# Fitting a minibinder to ribosome-binding factor A

The surface this binder covers on bacterial ribosome-binding factor A has three parts: one face of a helix near the N-terminus, the exposed edge of a β-strand, and the C-terminal helix with its tail. The binder, 66 residues long, lays a β-sheet against the C-terminal helix and pairs its own edge strand with the target's.

Target sequence: MSARRAERVGEALREALAELLLREVKDPRVNSVTITSVRVTNDLGTAWVRFRCFGDNAAQERCLAGLRSAQRFLRGQLLRKLDLRRTPQLVFEIDHTLPEMERLSRALRDVTPED

Starting design: NVIEFREGDVPVKVVPEKLSDGFYKLRVTLKAEGIIREYVVWVTVDKNGKVTIKQAYLKSERPANQ

The two are predicted to dock like this:
């Protein structure tokens, strides 16, 4: 029961957080972020957010710093957006195991999504 | 309006949703090394056709044999 609820909260956080980063976070260090997973503890107290941004290792570290500085703002927005009684504490981690991001970037380089 | 192609040996499927001029939400499916991954990706496309990824998340992944 609690594991299923934690999983559903993680799924909702993934999309909501991506939208907030897209629309509300103005920090230039937080640019082109891919959220690769959100794992929420069963007591719903902590959300482990794995991410990768475009660029080298220095860019990853700058993005991590930007995300950490935005944590309080992001939690406040998530509370309202998801109508939760409380929002898990966000812990951001760089995803070092994501070779697919280079493939995703290459695949989309020349895509023309015209109607 | 589905775009299908290959990036190298990897089949790619893109389902775009236009949000505004030059701004799209893409559902991107990649099938590589026995794993199907679906991403949600927001992109801008400038007047020269250059695509820039603004934000993304991994929506799902599953074995390709299911």
């Amino acid at each position: 029961m609690s594991a299923r609820r934690a999983e559903r909260v993680g799924e909702a956080l993934r999309e909501a957080l991506a939208e907030l980063l897209l629309r509300e976070v103005k920090d230039p260090r937080v640019n082109s972020v891919t959220i690769t997973s959100v794992r929420v503890t069963n007591d719903l107290g902590t959300a482990w957010v794995r991410f990768r941004c475009f660029g080298d290792n220095a860019a990853q570290e700058r993005c991590l710093a930007g995300l950490r500085s935005a944590q309080r703002f992001l939690r406040g927005q998530l509370l309202r957006k998801l109508d939760l009684r409380r929002t898990p504490q966000l812990v951001f981690e760089i995803d070092h195991t994501l070779p697919e991001m280079e493939r995703l970037s290459r695949a989309l380089r020349d895509v023309t999504p015209e109607d | 309006n589905v775009i299908e192609f290959r990036e190298g040996d990897v089949p790619v499927k893109v389902v775009p949703e236009k949000l505004s001029d030059g701004f799209y939400k893409l559902r991107v499916t990649l099938k590589a090394e026995g794993i199907i991954r679906e991403y949600v990706v927001w992109v801008t496309v400038d007047k020269n056709g250059k695509v820039t990824i603004k934000q993304a998340y991994l929506k799902s992944e599953r074995p390709a044999n299911q």

Nothing here has been measured; every structure and every effect on binding is a computed prediction. Each candidate is made by editing the running best, initially the starting design, and is compared with it. Edits always refer to binder residues.

## The sheet against the C-terminal helix

Under the Y39F variant, interaction with the target is predicted to be essentially unaffected. The binder's Tyr39, in its fourth strand, rests on the target's Leu104. Phenylalanine keeps that contact and also reaches the target's Thr34. The hydroxyl therefore seems dispensable, as one might expect when a ring lies against a leucine. A tie leaves the running best in place.

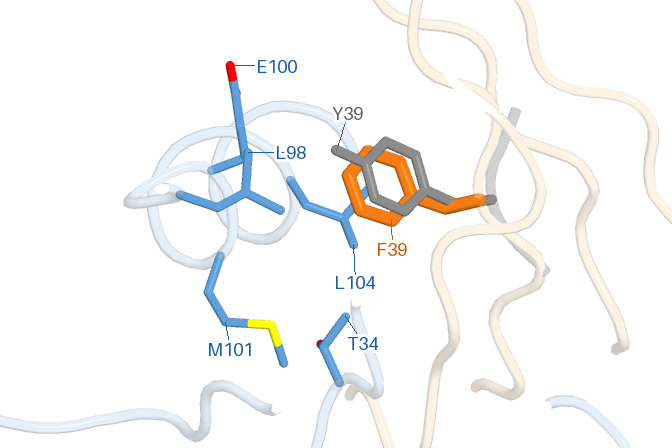
Y39F beside the target's Thr34, Glu100 and Leu104, with the old side chain gray, the new one orange and target residues blue. These views use one predicted model apiece and draw its polar contacts as dashes; the description keeps to bonds found in a majority of the models.

Computed for F5W: about the same binding to the target. Phe5, in the binder's first strand, lies across the target's Ala107 and Val111. Tryptophan holds on to Val111 but leaves Ala107, while the binder's Val51 picks up Val111 too. The larger ring appears to rearrange the packing without adding to it, and it is not kept.

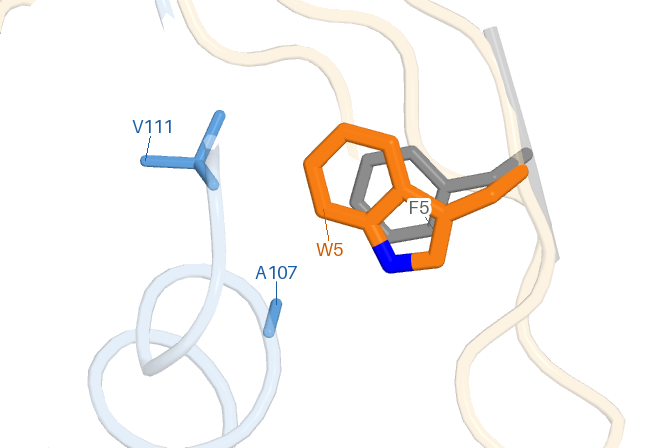
F5W with the target's Ala107 and Val111.

With E7Y+K54N, predicted binding suffers. The binder's Glu7 forms a salt bridge with the target's Arg106 and touches Ala107; tyrosine retains only the Ala107 contact. On the binder's edge strand, Asn54 makes the same backbone hydrogen bond to the target's Ser32 that Lys54 does. The lost charge pair is a plausible cause, although the edits are not separated and packing on the target's Leu108 and Pro113 also thins.

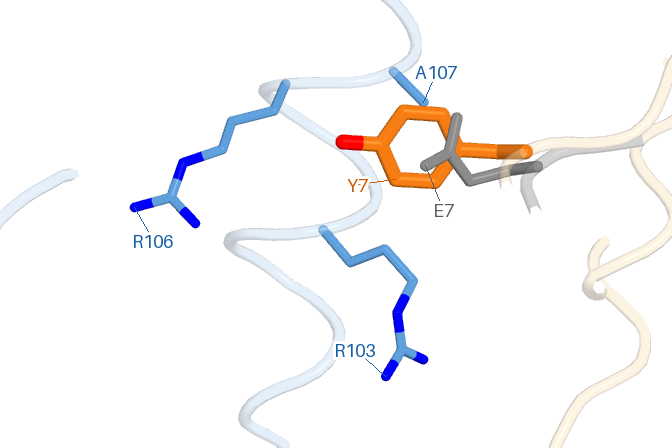
E7Y with the target's Arg103, Arg106 and Ala107.

The expected effect of N1H+V28W on affinity is severely detrimental, and the candidate cannot be placed on the target with any confidence. The binder's Asn1 only grazes the target's tail, whereas its Val28, in the third strand, sits against the target's Leu104 and Leu108. A tryptophan may simply not fit between sheet and helix, but that is an inference from the old contacts of a paired edit.

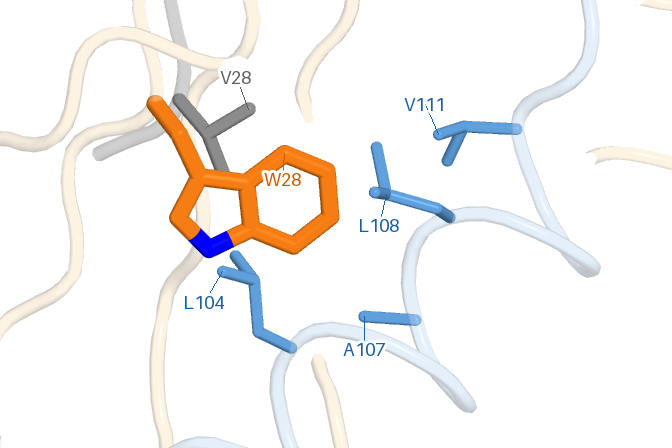
V28W with the target's Leu104, Ala107, Leu108 and Val111.

## The edge strand near the target's Leu22 and Ser32

Under the R37N+K54W variant, the modelled interaction is about as favourable as before. Shortening the binder's Arg37 to asparagine removes a salt bridge with the target's Glu100, leaving only a glancing contact. Trp54 preserves the backbone hydrogen bond to the target's Ser32, and its ring finds no steady partner. Either the salt bridge matters little or the edits offset one another. Neither is carried forward.

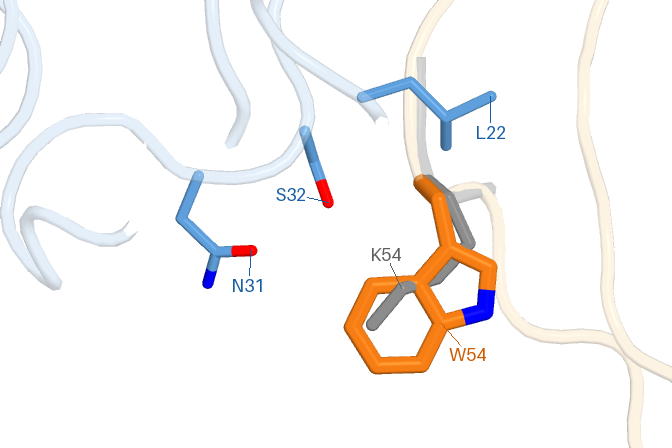
K54W with the target's Leu22, Asn31 and Ser32.

Computed for K54Y alone: weaker binding to the target. Tyrosine reaches the target's Leu22, on the helix near the N-terminus, but the backbone hydrogen bond from the binder's position 54 to the target's Ser32 disappears. In this candidate, the new packing apparently fails to make up for the change in strand pairing.

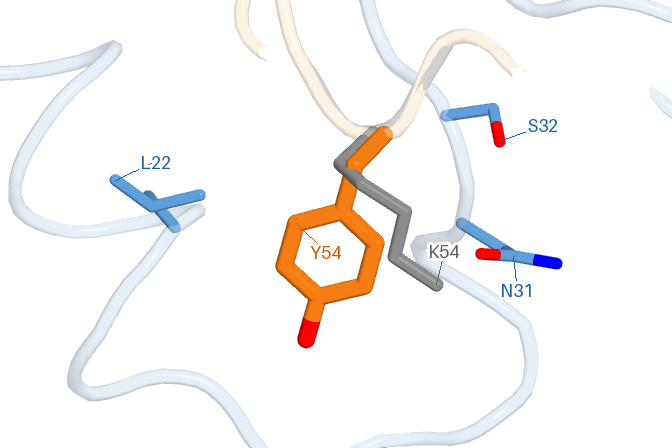
K54Y with the target's Leu22, Asn31 and Ser32.

With N1H+K54L, predicted binding improves, and this candidate becomes the running best. His1 has no lasting contact with the target. Leu54 gives up the backbone bond to the target's Ser32 and settles against Leu22, which the binder's Phe23 no longer touches.

Tyrosine makes the same exchange and fares worse, so reaching Leu22 cannot be the whole explanation. A compact aliphatic side chain may fit there more comfortably than a ring, though a contribution from His1 cannot be excluded. Both edits are carried forward.

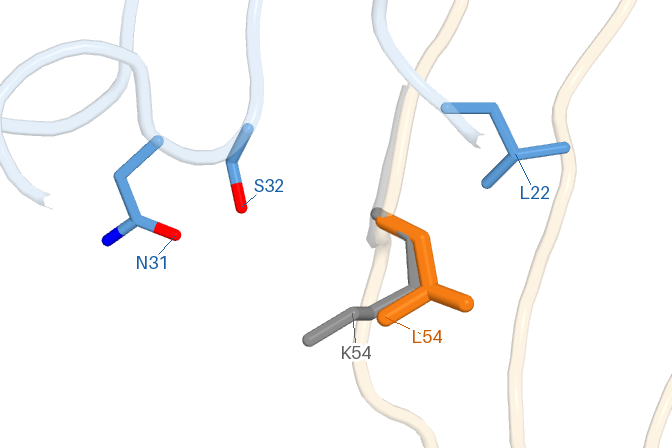
K54L with the target's Leu22, Asn31 and Ser32.

## Around the binder's Tyr57 and third strand

The expected effect of Y57N+K59Q on affinity is strongly detrimental, with no reliable arrangement of the complex emerging. The binder's Tyr57 lies against the target's Arg14, Glu15 and Ala18 on the helix and Ile35 on the strand, bridging the two elements. Its Lys59 only brushes Arg14. Asparagine offers far less surface than tyrosine, which makes position 57 the likelier source of the loss.

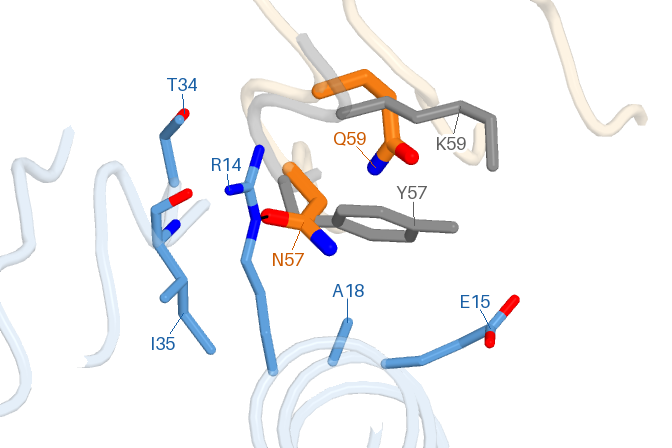
Y57N+K59Q with the target's Arg14, Glu15, Ala18, Thr34 and Ile35.

Under the K25T+Y57H variant, interaction with the target is predicted to be heavily disfavoured, and the binder's position is again uncertain. Threonine lacks the charge and reach with which the binder's Lys25 forms a salt bridge to the target's Glu15. Histidine keeps a ring at position 57, but a smaller, more polar one. Both edits alter residues facing the same target helix, so their effects cannot be told apart.

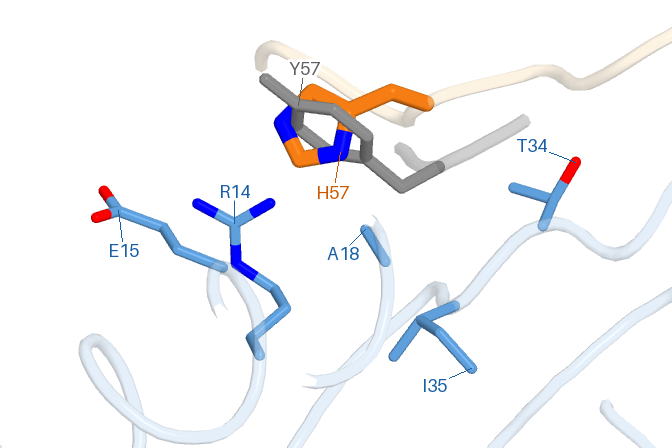
Y57H with the target's Arg14, Glu15, Ala18, Thr34 and Ile35.

Computed for H1Y+Y57H: much weaker binding, without a trustworthy model of the complex. This time the binder's Lys25 is retained, and the accompanying edit falls on His1, which has no steady contact to lose. That points more firmly to position 57, where histidine seems unable to replace tyrosine's broad packing surface.

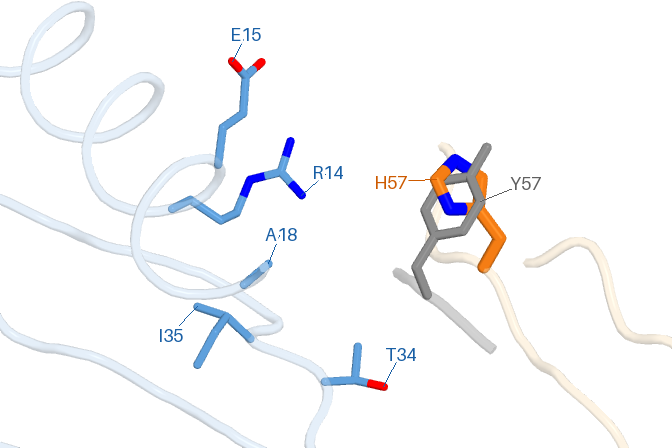
Y57H, from the H1Y+Y57H candidate, with the target's Arg14, Glu15, Ala18, Thr34 and Ile35.

With K31E, predicted binding is largely unaffected. The binder's position 31, in the third strand, makes no stable contact with the target as either lysine or glutamate. Packing elsewhere on the target's Arg103 and Arg109 drops away at no evident cost. The charge reversal is probably tolerated because it has no partner across the interface, and Lys31 stays.

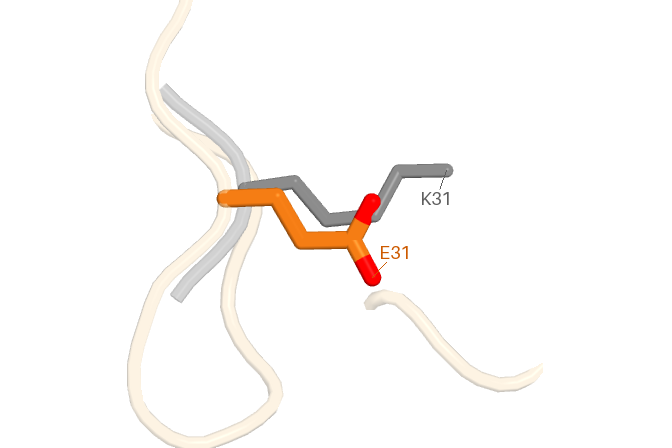
K31E, with no target residue near enough to be drawn.

## The first strand, the edge strand and the sheet between

The expected effect of F5S+L58N on affinity is sharply detrimental. In the running best, the binder's Phe5 rests on the target's Ala107; serine makes no steady contact. Asn58 preserves what Leu58 does, hydrogen bonding through its backbone to the target's Arg14 and Ile35 and touching Thr36.

Other binder residues also lose their hold on the target's Ala107, Leu108 and Pro113. This suggests that removing the ring loosens the sheet from the helix, though L58N may share responsibility.

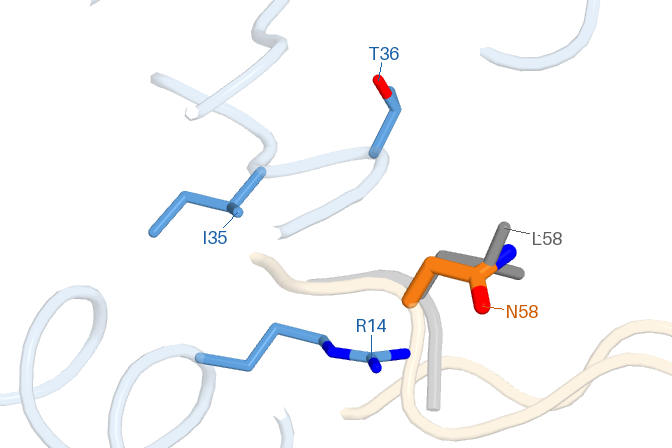
L58N with the target's Arg14, Ile35 and Thr36.

Under the I3R+E7F variant, the modelled interaction is disfavoured. In the binder's first strand, Ile3 packs against the target's Val111, whereas arginine hydrogen bonds to the backbone of Thr112. Phe7 touches the target's Arg106 and Ala107, just as Glu7 does in the running best, where the earlier salt bridge is no longer seen. The binder's Val12, Val14 and Leu30 all lose packing, so the new polar contact may come at the expense of the hydrophobic fit.

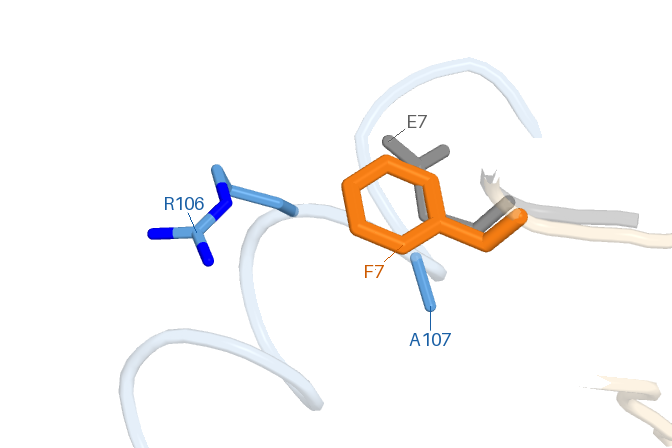
E7F with the target's Arg106 and Ala107.

Computed for H1E+E7Y: weaker binding to the target. The binder's Glu1, unlike His1, comes up against the target's Glu114, bringing like charges together. Tyr7 keeps the packing on the target's Arg106 and Ala107 and adds a hydrogen bond to Arg106, while contacts elsewhere along that helix are lost. Repulsion could account for the result, but so could the ring at position 7, since every candidate carrying one has fallen behind.

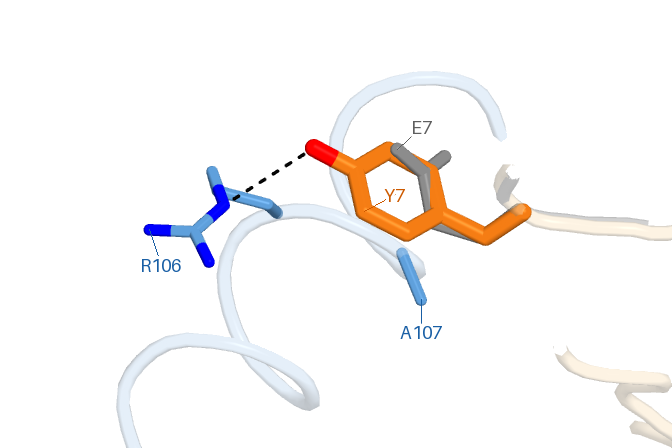
E7Y with the target's Arg106 and Ala107.

With Y57N alone, predicted binding suffers badly, and no dependable placement of the binder is found. This candidate isolates what the earlier pairs suggest: exchanging the binder's Tyr57 for asparagine is enough, without K59Q. The tyrosine's packing across the target's Arg14, Glu15, Ala18 and Ile35 appears to anchor this end of the interface.

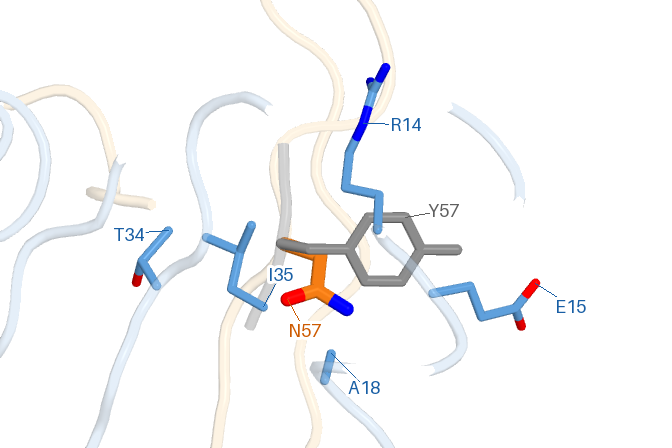
Y57N laid onto the earlier design's pose, with the target's Arg14, Glu15, Ala18, Thr34 and Ile35.

The expected effect of A56F on affinity is strongly detrimental. The binder's Ala56, in the middle of the edge strand, forms backbone hydrogen bonds with the target's Val33 and Ile35 and touches Thr34. Phenylalanine keeps Thr34 and reaches the target's Met101 and Leu104, but the backbone bonds vanish, as does the salt bridge from the binder's Arg37 to the target's Glu100. The ring probably wedges the paired strands apart.

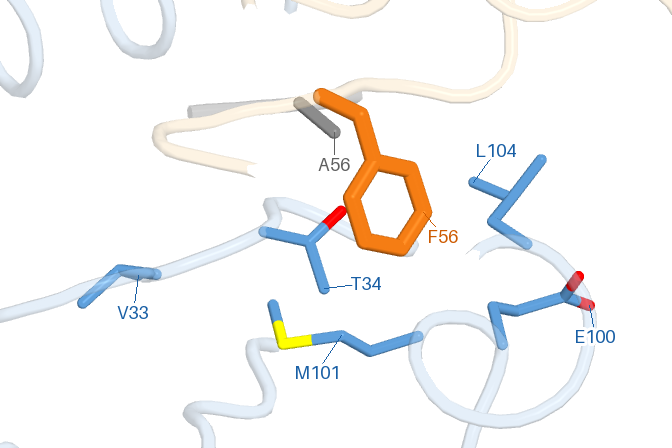
A56F with the target's Val33, Thr34, Glu100, Met101 and Leu104.

Under the F5Y variant, interaction with the target is predicted to be favoured, and the candidate becomes the running best. The binder's Tyr5 keeps phenylalanine's packing on the target's Ala107 and adds a hydrogen bond to that residue's backbone, with no contacts lost elsewhere. Since the two side chains differ only by a hydroxyl, that bond is the likely source of the gain. Tryptophan, tried on the starting design, makes no such bond.

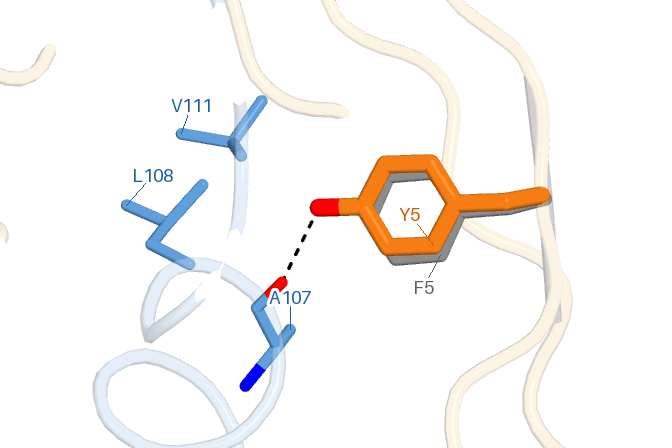
F5Y with the target's Ala107, Leu108 and Val111.

Computed for E4V+E7D: much weaker binding to the target. The binder's position 4 has no steady contact before or after. Asp7 keeps glutamate's charge but is a methylene shorter and scarcely reaches the target's Arg106 and Ala107. Further off, the binder's Lys18 and Tyr24 lose their polar bonds to the target's Glu114, and its Leu26 leaves Pro113. Reach at position 7 may matter, but the local contacts do not explain so wide a change, and E4V could contribute.

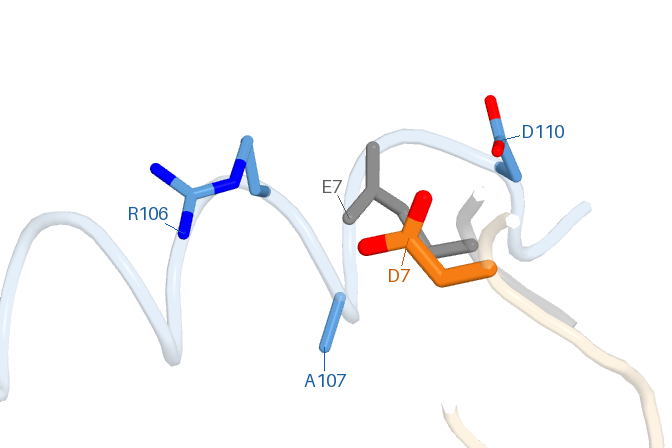
E7D with the target's Arg106, Ala107 and Asp110.

With V28F, predicted binding suffers greatly. Like valine, the binder's Phe28 touches the target's Leu104 and Leu108, and it adds Ala107. Yet the binder's Val41 loses the target's Leu104, and its Pro16 and Leu26 lose Pro113. As suspected for tryptophan, a large ring here probably props the sheet away from the helix, gaining contact locally at its neighbours' expense.

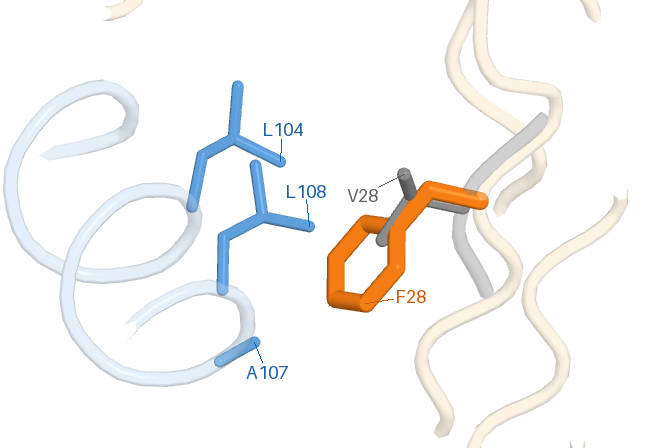
V28F with the target's Leu104, Ala107 and Leu108.

## What this target wants from a binder

The best design overall carries N1H+F5Y+K54L. It is predicted to bind better than the starting design, and its interface is modelled with confidence.

Final design: HVIEYREGDVPVKVVPEKLSDGFYKLRVTLKAEGIIREYVVWVTVDKNGKVTILQAYLKSERPANQ

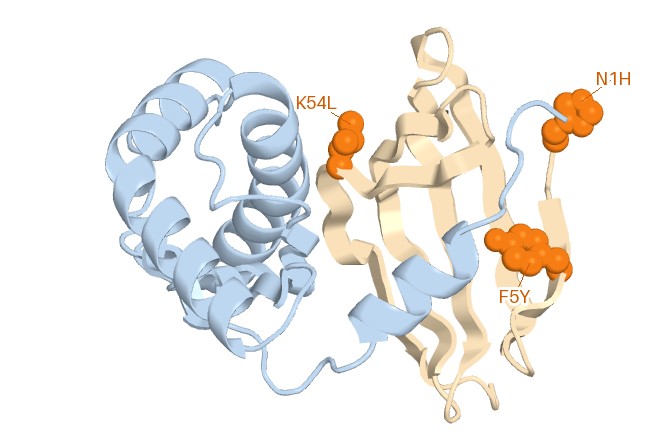
The whole final complex, with the target pale blue, the binder pale orange and side chains that differ from the start as orange spheres.

Along the target's exposed strand, the predictions favour close backbone pairing with Val33 and Ile35, with a small residue at binder position 56. Next to it they favour tyrosine at 57, spanning the target's helix and strand. Leucine at 54, against the target's Leu22, is part of the best design, although its benefit is seen only together with His1.

Against the C-terminal helix, the predictions favour a closely fitting hydrophobic face: compact valine at binder position 28 on the target's Leu104 and Leu108, either tyrosine or phenylalanine at 39, and tyrosine at 5 to pack and hydrogen bond at the target's Ala107. Glutamate is the safest choice at 7, beside the target's Arg106, though every replacement comes paired with another edit.

The changes to avoid, on these predictions, are large rings at binder positions 28 and 56, a smaller polar residue at 57 and tyrosine at 54. More tentatively, the same goes for removing the ring at 5 or placing a negative charge near the target's Glu114. A new contact is worth little here if it disturbs the strand pairing or the packing around it.